Interviewer: The starting design is a nanobody against DNA polymerase III from Bifidobacterium pseudocatenulatum.

The target sequence, possibly a single domain, is: MNDTTLLWLDIETTGLNPSHHALLEVAMRATRADLEPYAEYHAVLAYNGVTNDFIRGMHGPNGLLDECAGPDALPFSQAIRGMRDFVDGLPDGEIVPAGSSVRFDRDWLDHISPGILARCSHRSFDVSSMLIANRLWDGPDAPEKTTDHRAEHCLDDELNVARWLRDVIWAR

The starting binder is: QVQLVESGGGLVQAGGSLRLSCAASGSDSPPEIMGWYRQAPGKQRELVAAIDLLGYIVYADSVKGRFTLSRDNAKNTVYLQMNSLKPEDTAVYYCNVQDEEEYWGQGTQVTVSS

Computed backbone of the complex, before any changes:
């Protein structure tokens, strides 16, 4: 249990279907039970393709679409290799993917490259499930989220929620 | 073939509230994106708010903090709660649903009197 690695994941995409849509950004952070990141990976992927009003509304103001079109964005294959190397390099032992509604991120990554999360447990540490339980059992209000839809900021929010769950809900 | 049924429009005084709803039928699964556009006379149709299956929402800048969008996937229905309404919110509001195809409602008039 204490040796478990939590692999915090967030992706940003042009849509919900990996067969029809593109990955734009990925952030990964490894923590132990202390919820303190000890390793991280981040990539913005090259994209100049079609967008709709929803994607422009979500990823225009936060600068992500501009970064995806910019010179520093990574080709898809390079981002895939980076993610795989990051996860393969994590310590031996159990790796549990973590995040908010993290099934989406897992399914997306498994679709585009099954090798990325091949070392990971089939189970997930999903803060959204714990927040549902908190609401159902009349717990206190959870922290507010920044919600600018940048992968690194989304992970900041998810870790903040996880620390709050540990320190406020589980300490009771 | 997806069919959209809109309701909830009408006349309201400035500062008042309205709630729009749009139910999608004829689909076996919830649509990927549901939302609302509006078109005032002589203006182009503009996005008001849209929500995806994960609950992520985009709002037009002009409505942030006043309008709240939500969806009920069990009923394939999207709701727009419009608070603190202003005369410039007067428009025909159109439900929009995006899946493999894009679908539009017939529109519902919202009129905000000063």
């Amino acid at each position: 249990m204490n040796d478990t690695t939590l692999l915090w994941l967030d992706i940003e995409t042009t849509g919900l279907n990996p067969s029809h849509h593109a990955l734009l950004e990925v952030a990964m952070r490894a923590t132990r039970a202390d919820l303190e990141p000890y390793a991280e990976y981040h990539a913005v992927l090259a994209y100049n393709g079609v967008t709709n009003d929803f994607i422009r509304g979500m990823h225009g103001p936060n600068g992500l679409l501009d970064e995806c079109a910019g010179p520093d964005a990574l080709p898809f294959s390079q981002a895939i290799r980076g993610m795989r190397d990051f996860v393969d390099g994590l310590p031996d032992g159990e790796i549990v993917p973590a995040g908010s509604s993290v099934r989406f991120d897992r399914d997306w990554l498994d679709h585009i490259s099954p090798g990325i999360l091949a070392r990971c447990s089939h189970r997930s540490f999903d803060v959204s499930s714990m927040l549902i339980a908190n609401r159902l059992w009349d717990g206190p209000d959870a922290p507010e989220k920044t919600t600018d839809h940048r992968a690194e900021h989304c992970l900041d929010d998810e870790l903040n929620v996880a620390r709050w769950l540990r320190d406020v809900i589980w300490a009771r | 073939q997806v069919q959209l049924v809109e309701s909830g429009g009408g006349l309201v005084q400035a500062g008042g509230s309205l709630r729009l709803s749009c139910a999608a039928s004829g689909s076996d699964s919830p649509p990927e994106i549901m939302g609302w556009y509006r078109q005032a006379p002589g203006k182009q149709r503009e996005l008001v708010a849209a929500i995806d299956l994960l609950g992520y929402i985009v709002y037009a800048d002009s409505v942030k903090g006043r309008f709240t969008l939500s969806r009920d996937n069990a009923k394939n229905t999207v709701y727009l709660q419009m608070n603190s309404l202003k005369p410039e919110d007067t428009a025909v509001y159109y439900c929009n649903v995006q899946d493999e195809e894009e679908y539009w409602g017939q529109g519902t008039q919202v009129t905000v009197s000063s």

How does it sit?

Designer: Every structure and binding outcome here is computed rather than measured. Numbering is sequential along each chain, not an antibody scheme, and residues are the binder's unless labelled as the target's.

Ile33 in CDR1 and Ala50, Asp52 and Val58 in CDR2 surround target Phe54, on a helix. Glu32, Leu53 and Leu54 meet target Leu16, in a loop, while Tyr56 lies against target Met58 and His149. Framework Tyr37 and Leu47 touch target Asp53, the tyrosine with a hydrogen bond, and Gln98 in CDR3 hydrogen-bonds to target Asn52.

Interviewer: The first step is Ile33 to Thr with Val58 to Leu. Both original residues touch target Phe54, and Val58 also meets target Gly57 and Met58. Does the modelled complex tighten or loosen?

Designer: It loosens greatly, and no reliable pose emerges. Threonine offers less nonpolar surface and leucine may crowd the helix, so either could be responsible.

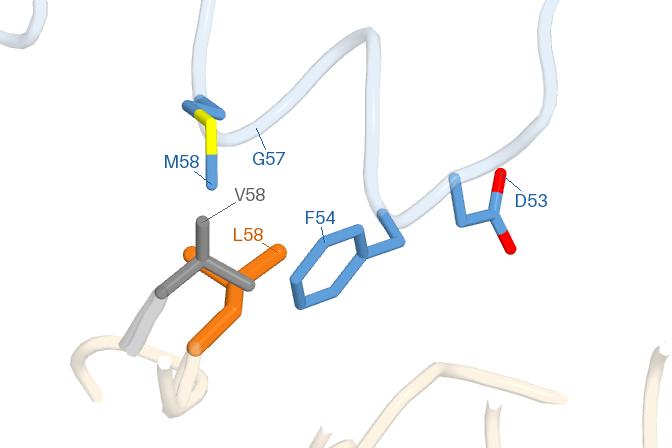
Val58 to Leu, with the old side chain gray, the new one orange, and target Asp53, Phe54, Gly57 and Met58 blue. Each close-up shows one of several predicted models, with close polar atoms joined by dashes; only those that persist from model to model count as bonds in the text.

Interviewer: What's the verdict on Asp52 to Gly with Val58 to Arg, replacing two neighbours of target Phe54?

Designer: Unfavorable: much weaker predicted binding, with no dependable placement. Glycine may make CDR2 too flexible, while arginine brings a long, charged chain to a largely nonpolar patch.

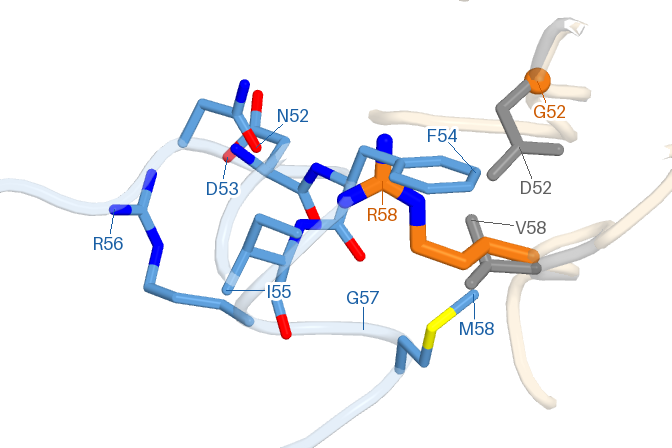
Val58 to Arg and Asp52 to Gly, overlaid on the earlier pose near target Phe54, Gly57 and Met58.

Interviewer: Take Asp52 to Ser, beside target Phe54, and Tyr56 to His, against target Met58 and His149. Does this retain, exceed or fall short of the running best's binding?

Designer: It roughly retains it in the prediction, so the starting design stays. Both new residues keep the same partners, plausibly because serine is still small and polar and histidine still offers a flat ring.

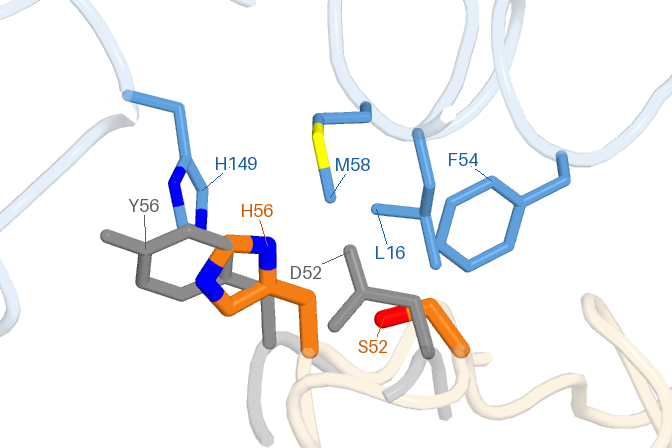
Tyr56 to His and Asp52 to Ser, with target Phe54, Met58 and His149.

Interviewer: What would you expect from Val58 to Leu, on the target helix, with Gln98 to Arg, at the hydrogen bond to target Asn52?

Designer: Expect much weaker binding. The pose is uncertain, so new contacts can't be read. Leu58 has now appeared in two losses, which casts suspicion on it without isolating it.

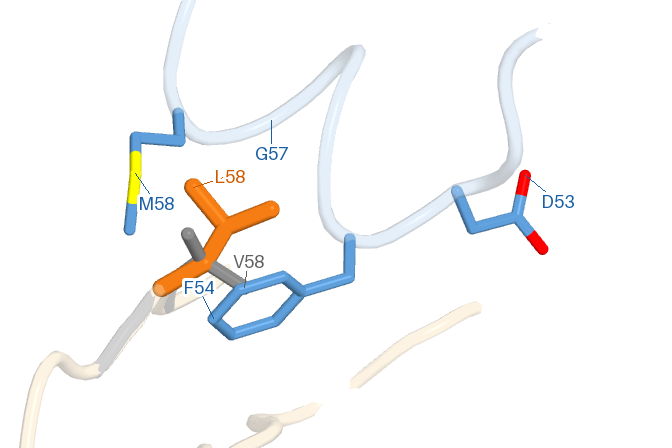
Val58 to Leu, overlaid on the earlier pose beside target Phe54, Gly57 and Met58.

Interviewer: Is binding lost with Asp52 to Val and Tyr56 to Val, where the originals touch target Phe54, Met58 and His149?

Designer: Yes, predicted binding declines steeply, leaving no trustworthy pose. Valine removes polarity at 52 and probably lacks the ring's reach at 56.

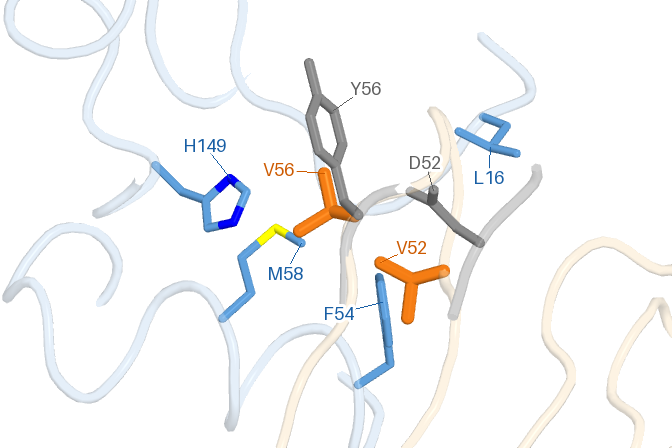
Tyr56 to Val and Asp52 to Val, superimposed on the earlier pose near target Phe54, Met58 and His149.

Interviewer: Is complex formation favored by Asp52 to Val with Leu53 to Ile, at contacts with target Phe54 and Leu16 respectively?

Designer: It is strongly disfavored in the model, with the binder's position unresolved. Both replacements branch close to the backbone, which might distort CDR2.

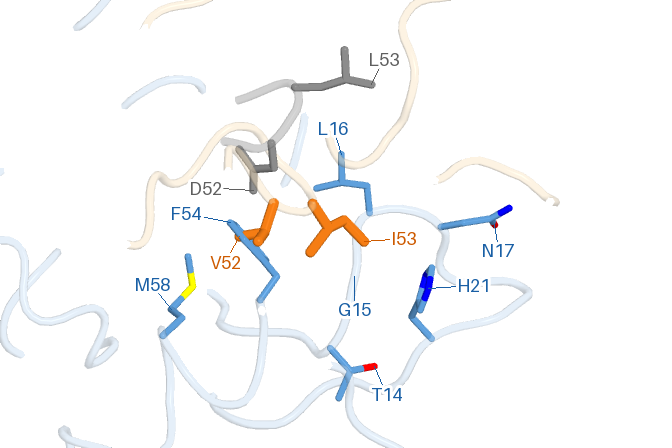
Leu53 to Ile and Asp52 to Val, overlaid on the earlier pose near target Leu16 and Phe54.

Interviewer: Leu53 touches target Leu16, and Tyr56 target Met58 and His149. Does Leu53 to Arg with Tyr56 to Phe tighten or loosen the complex?

Designer: It loosens the modelled complex, and no clear pose results. Arginine may suit the target's leucine poorly, or the lost tyrosine hydroxyl may matter.

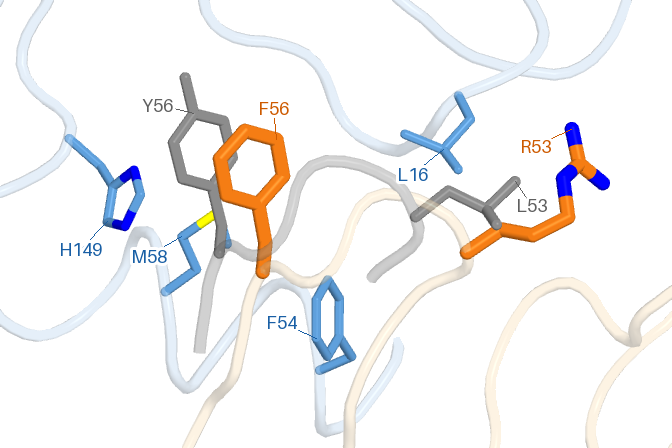
Tyr56 to Phe and Leu53 to Arg, with target Leu16, Met58 and His149.

Interviewer: What's the verdict on Ile33 to Met with Val58 to Ala, both at contacts with target Phe54?

Designer: Unfavorable: far weaker computed binding, without a credible pose. Alanine would cover less of the helix, and flexible methionine may fit less snugly than isoleucine.

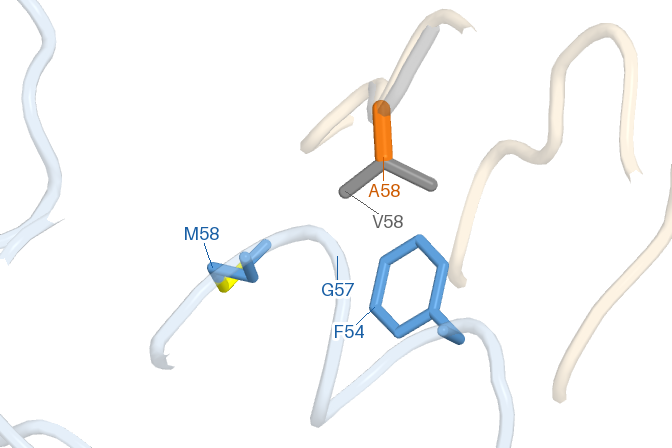
Val58 to Ala, superimposed on the earlier pose beside target Phe54, Gly57 and Met58.

Interviewer: How does Asp52 to Phe with Leu53 to Met, next to target Phe54 and Leu16, compare with the running best?

Designer: Its predicted binding falls far short, and it can't be placed reliably. Pairing two aromatic rings can help, but position 52 may lack the room.

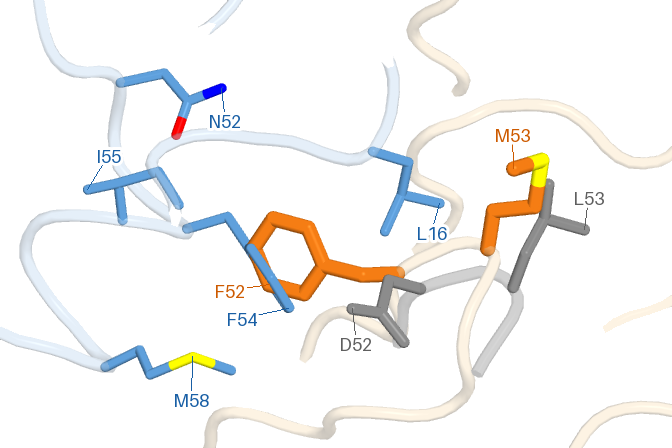
Asp52 to Phe and Leu53 to Met, overlaid on the earlier pose near target Leu16 and Phe54.

Interviewer: Ala50 and Asp52 both rest against target Phe54. What would you expect from Ala50 to Tyr with Asp52 to Val?

Designer: Expect much weaker binding, with no settled pose. Tyrosine may overfill alanine's space, though Val52 also appears in earlier losses.

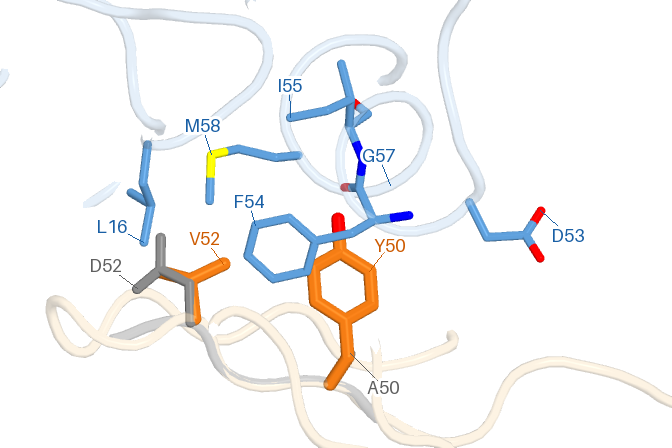
Asp52 to Val and Ala50 to Tyr, set on the earlier pose near target Asp53, Phe54 and Met58.

Interviewer: Asp52 touches target Phe54, and Gln98 bonds to target Asn52. Is binding lost with Asp52 to Asn and Gln98 to Glu?

Designer: No, a large gain is predicted, and both replacements enter the running best. Binder Asn52 still touches target Phe54, and Glu98 keeps the hydrogen bond to target Asn52. A neutral amide may be easier to bury against a ring, and a carboxylate may accept a stronger hydrogen bond, but their contributions can't be separated.

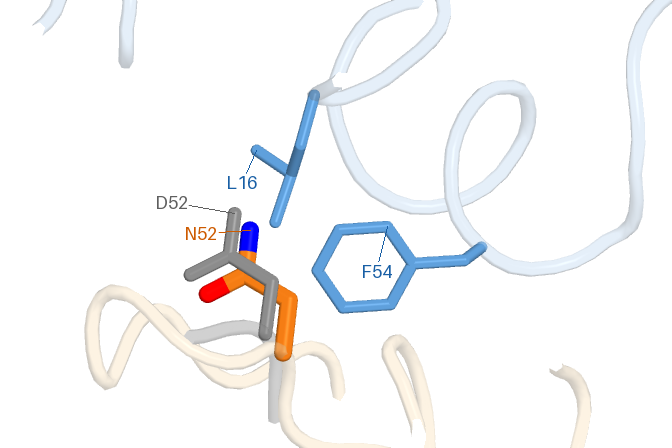
Asp52 to Asn, with target Leu16 and Phe54.

Interviewer: On that design, is complex formation favored by Leu54 to Arg with Glu102 to Gln? Leu54 touches target Leu16 and Phe104, while Glu102, in CDR3, has no lasting contact.

Designer: It is favored in the model, and both are carried forward. Arg54 keeps leucine's partners, and Gln102 still makes no consistent contact. Arginine's hydrocarbon stem may preserve packing while its charge complements nearby target Asp105, although no salt bridge is established. Removing Glu102's charge could also help.

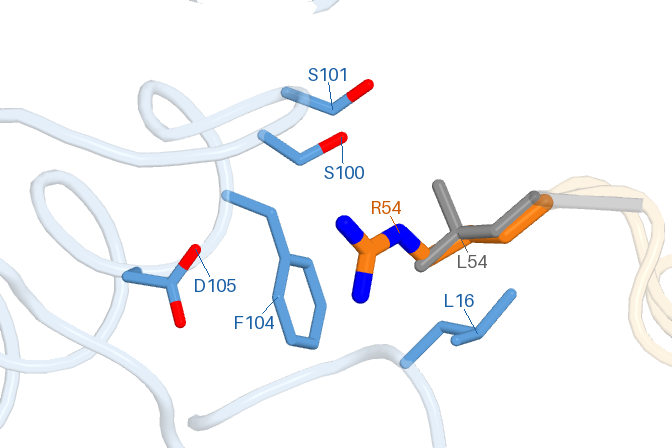
Leu54 to Arg, with target Leu16, Phe104 and Asp105.

Interviewer: Does Ala50 to Gly with Arg54 to Glu tighten or loosen the complex? Ala50 meets target Phe54, and Arg54 target Leu16 and Phe104.

Designer: It greatly loosens the modelled complex. Gly50 only grazes target Phe54, and Glu54 holds no stable contact. The missing methyl may leave a gap, and target Asp105 may repel glutamate.

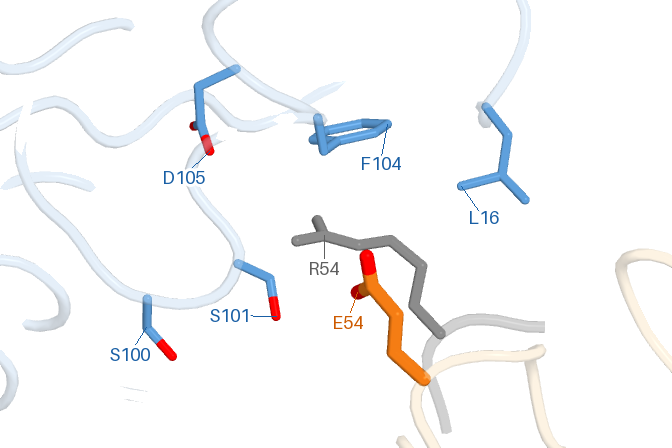
Arg54 to Glu, with target Leu16, Phe104 and Asp105.

Interviewer: Ile33 rests on target Phe54, which Ile51 in CDR2 only brushes. What's the verdict on Ile33 to Lys with Ile51 to Leu?

Designer: Unfavorable: much weaker predicted binding. Both positions keep those contacts, but Tyr37 loses its hydrogen bond and packing with target Asp53, and Glu98 its bond to target Asn52. Accommodating lysine may shift the binder along the helix.

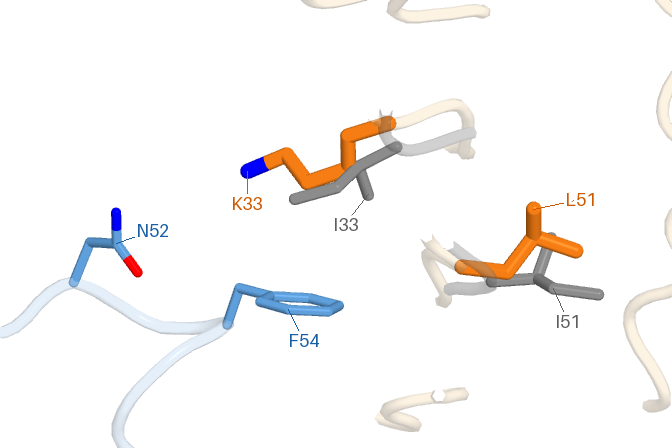
Ile33 to Lys and Ile51 to Leu, with target Asn52 and Phe54.

Interviewer: Consider Arg54 to Tyr, against target Leu16 and Phe104, with Val58 to Ser, against target Phe54, Gly57 and Met58. Does this step exceed, match or fall short of the running best?

Designer: It falls far short in the prediction, with no convincing pose. Serine gives up nonpolar surface, and tyrosine trades a flexible cation for a rigid ring. Either might hurt.

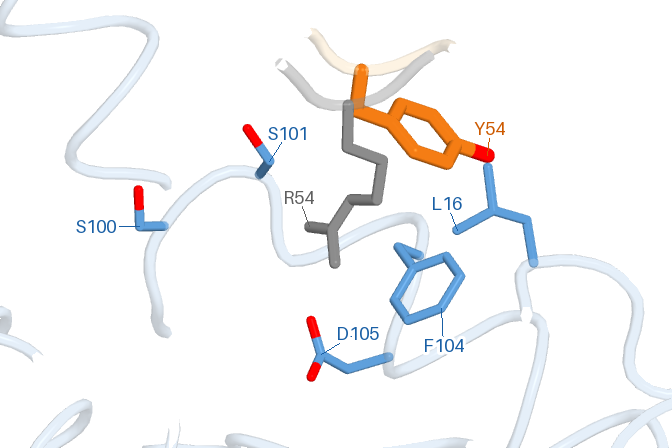
Arg54 to Tyr, overlaid on the earlier pose near target Leu16, Phe104 and Asp105.

Interviewer: Leu53 now only skims target Leu16, while Glu98 touches and bonds to target Asn52. What would you expect from Leu53 to Ser with Glu98 to Tyr?

Designer: Expect far weaker binding. Ser53 still skims target Leu16, but Tyr98 finds no steady partner, and Glu32 loses a hydrogen bond to the backbone of target Leu16. Losing both polar anchors probably contributes.

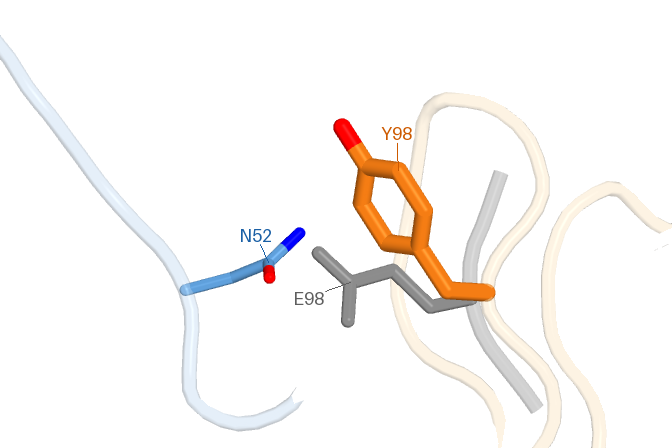
Glu98 to Tyr, with target Asn52.

Interviewer: Is binding lost with Ile33 to Tyr and Leu53 to Tyr, where one original sits on target Phe54 and the other hardly reaches target Leu16?

Designer: Yes, computed binding declines sharply. Tyr33 touches target Phe54 and Tyr53 makes fuller contact with target Leu16, yet Glu98's hydrogen bond disappears. The larger rings may push that polar pair out of alignment.

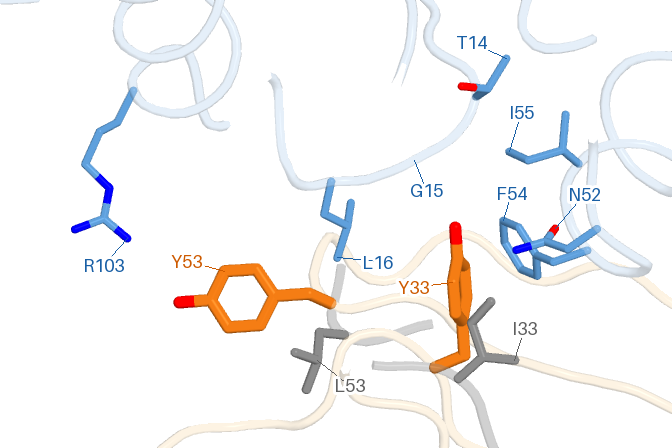
Ile33 to Tyr and Leu53 to Tyr, with target Leu16, Asn52 and Phe54.

Interviewer: Which design is best overall?

Designer: The one carrying Asp52 to Asn, Leu54 to Arg, Gln98 to Glu and Glu102 to Gln. It is predicted to bind far better than the start, with a confidently modelled interface.

Its sequence is: QVQLVESGGGLVQAGGSLRLSCAASGSDSPPEIMGWYRQAPGKQRELVAAINLRGYIVYADSVKGRFTLSRDNAKNTVYLQMNSLKPEDTAVYYCNVEDEEQYWGQGTQVTVSS

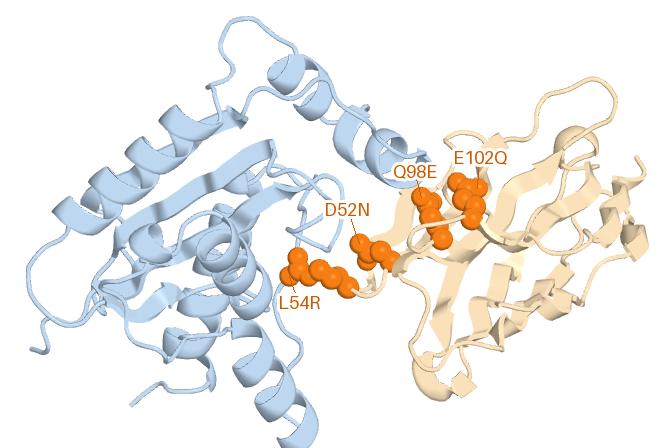
The final complex, with the target pale blue, the binder pale orange and the changed side chains as orange spheres.

Interviewer: So what does this target want from a binder?

Designer: The predictions favor a close-fitting, uncharged surround for target Phe54: nonpolar Ile33 and Val58, small Ala50 and polar binder Asn52. They favor a ring at 56 against target Met58 and His149, and Arg54, together with Gln102, for a design that reaches target Leu16 and Phe104. Hydrogen bonds frame this packing, from Glu32 to the backbone of target Leu16, Tyr37 to target Asp53, and Glu98 to target Asn52.

They disfavor resizing or adding charge at 33, 50 and 58, glycine or hydrophobic residues at 52, glutamate at 54, and extra bulk that costs a hydrogen bond. Because every step pairs two replacements, each single-position preference remains an inference.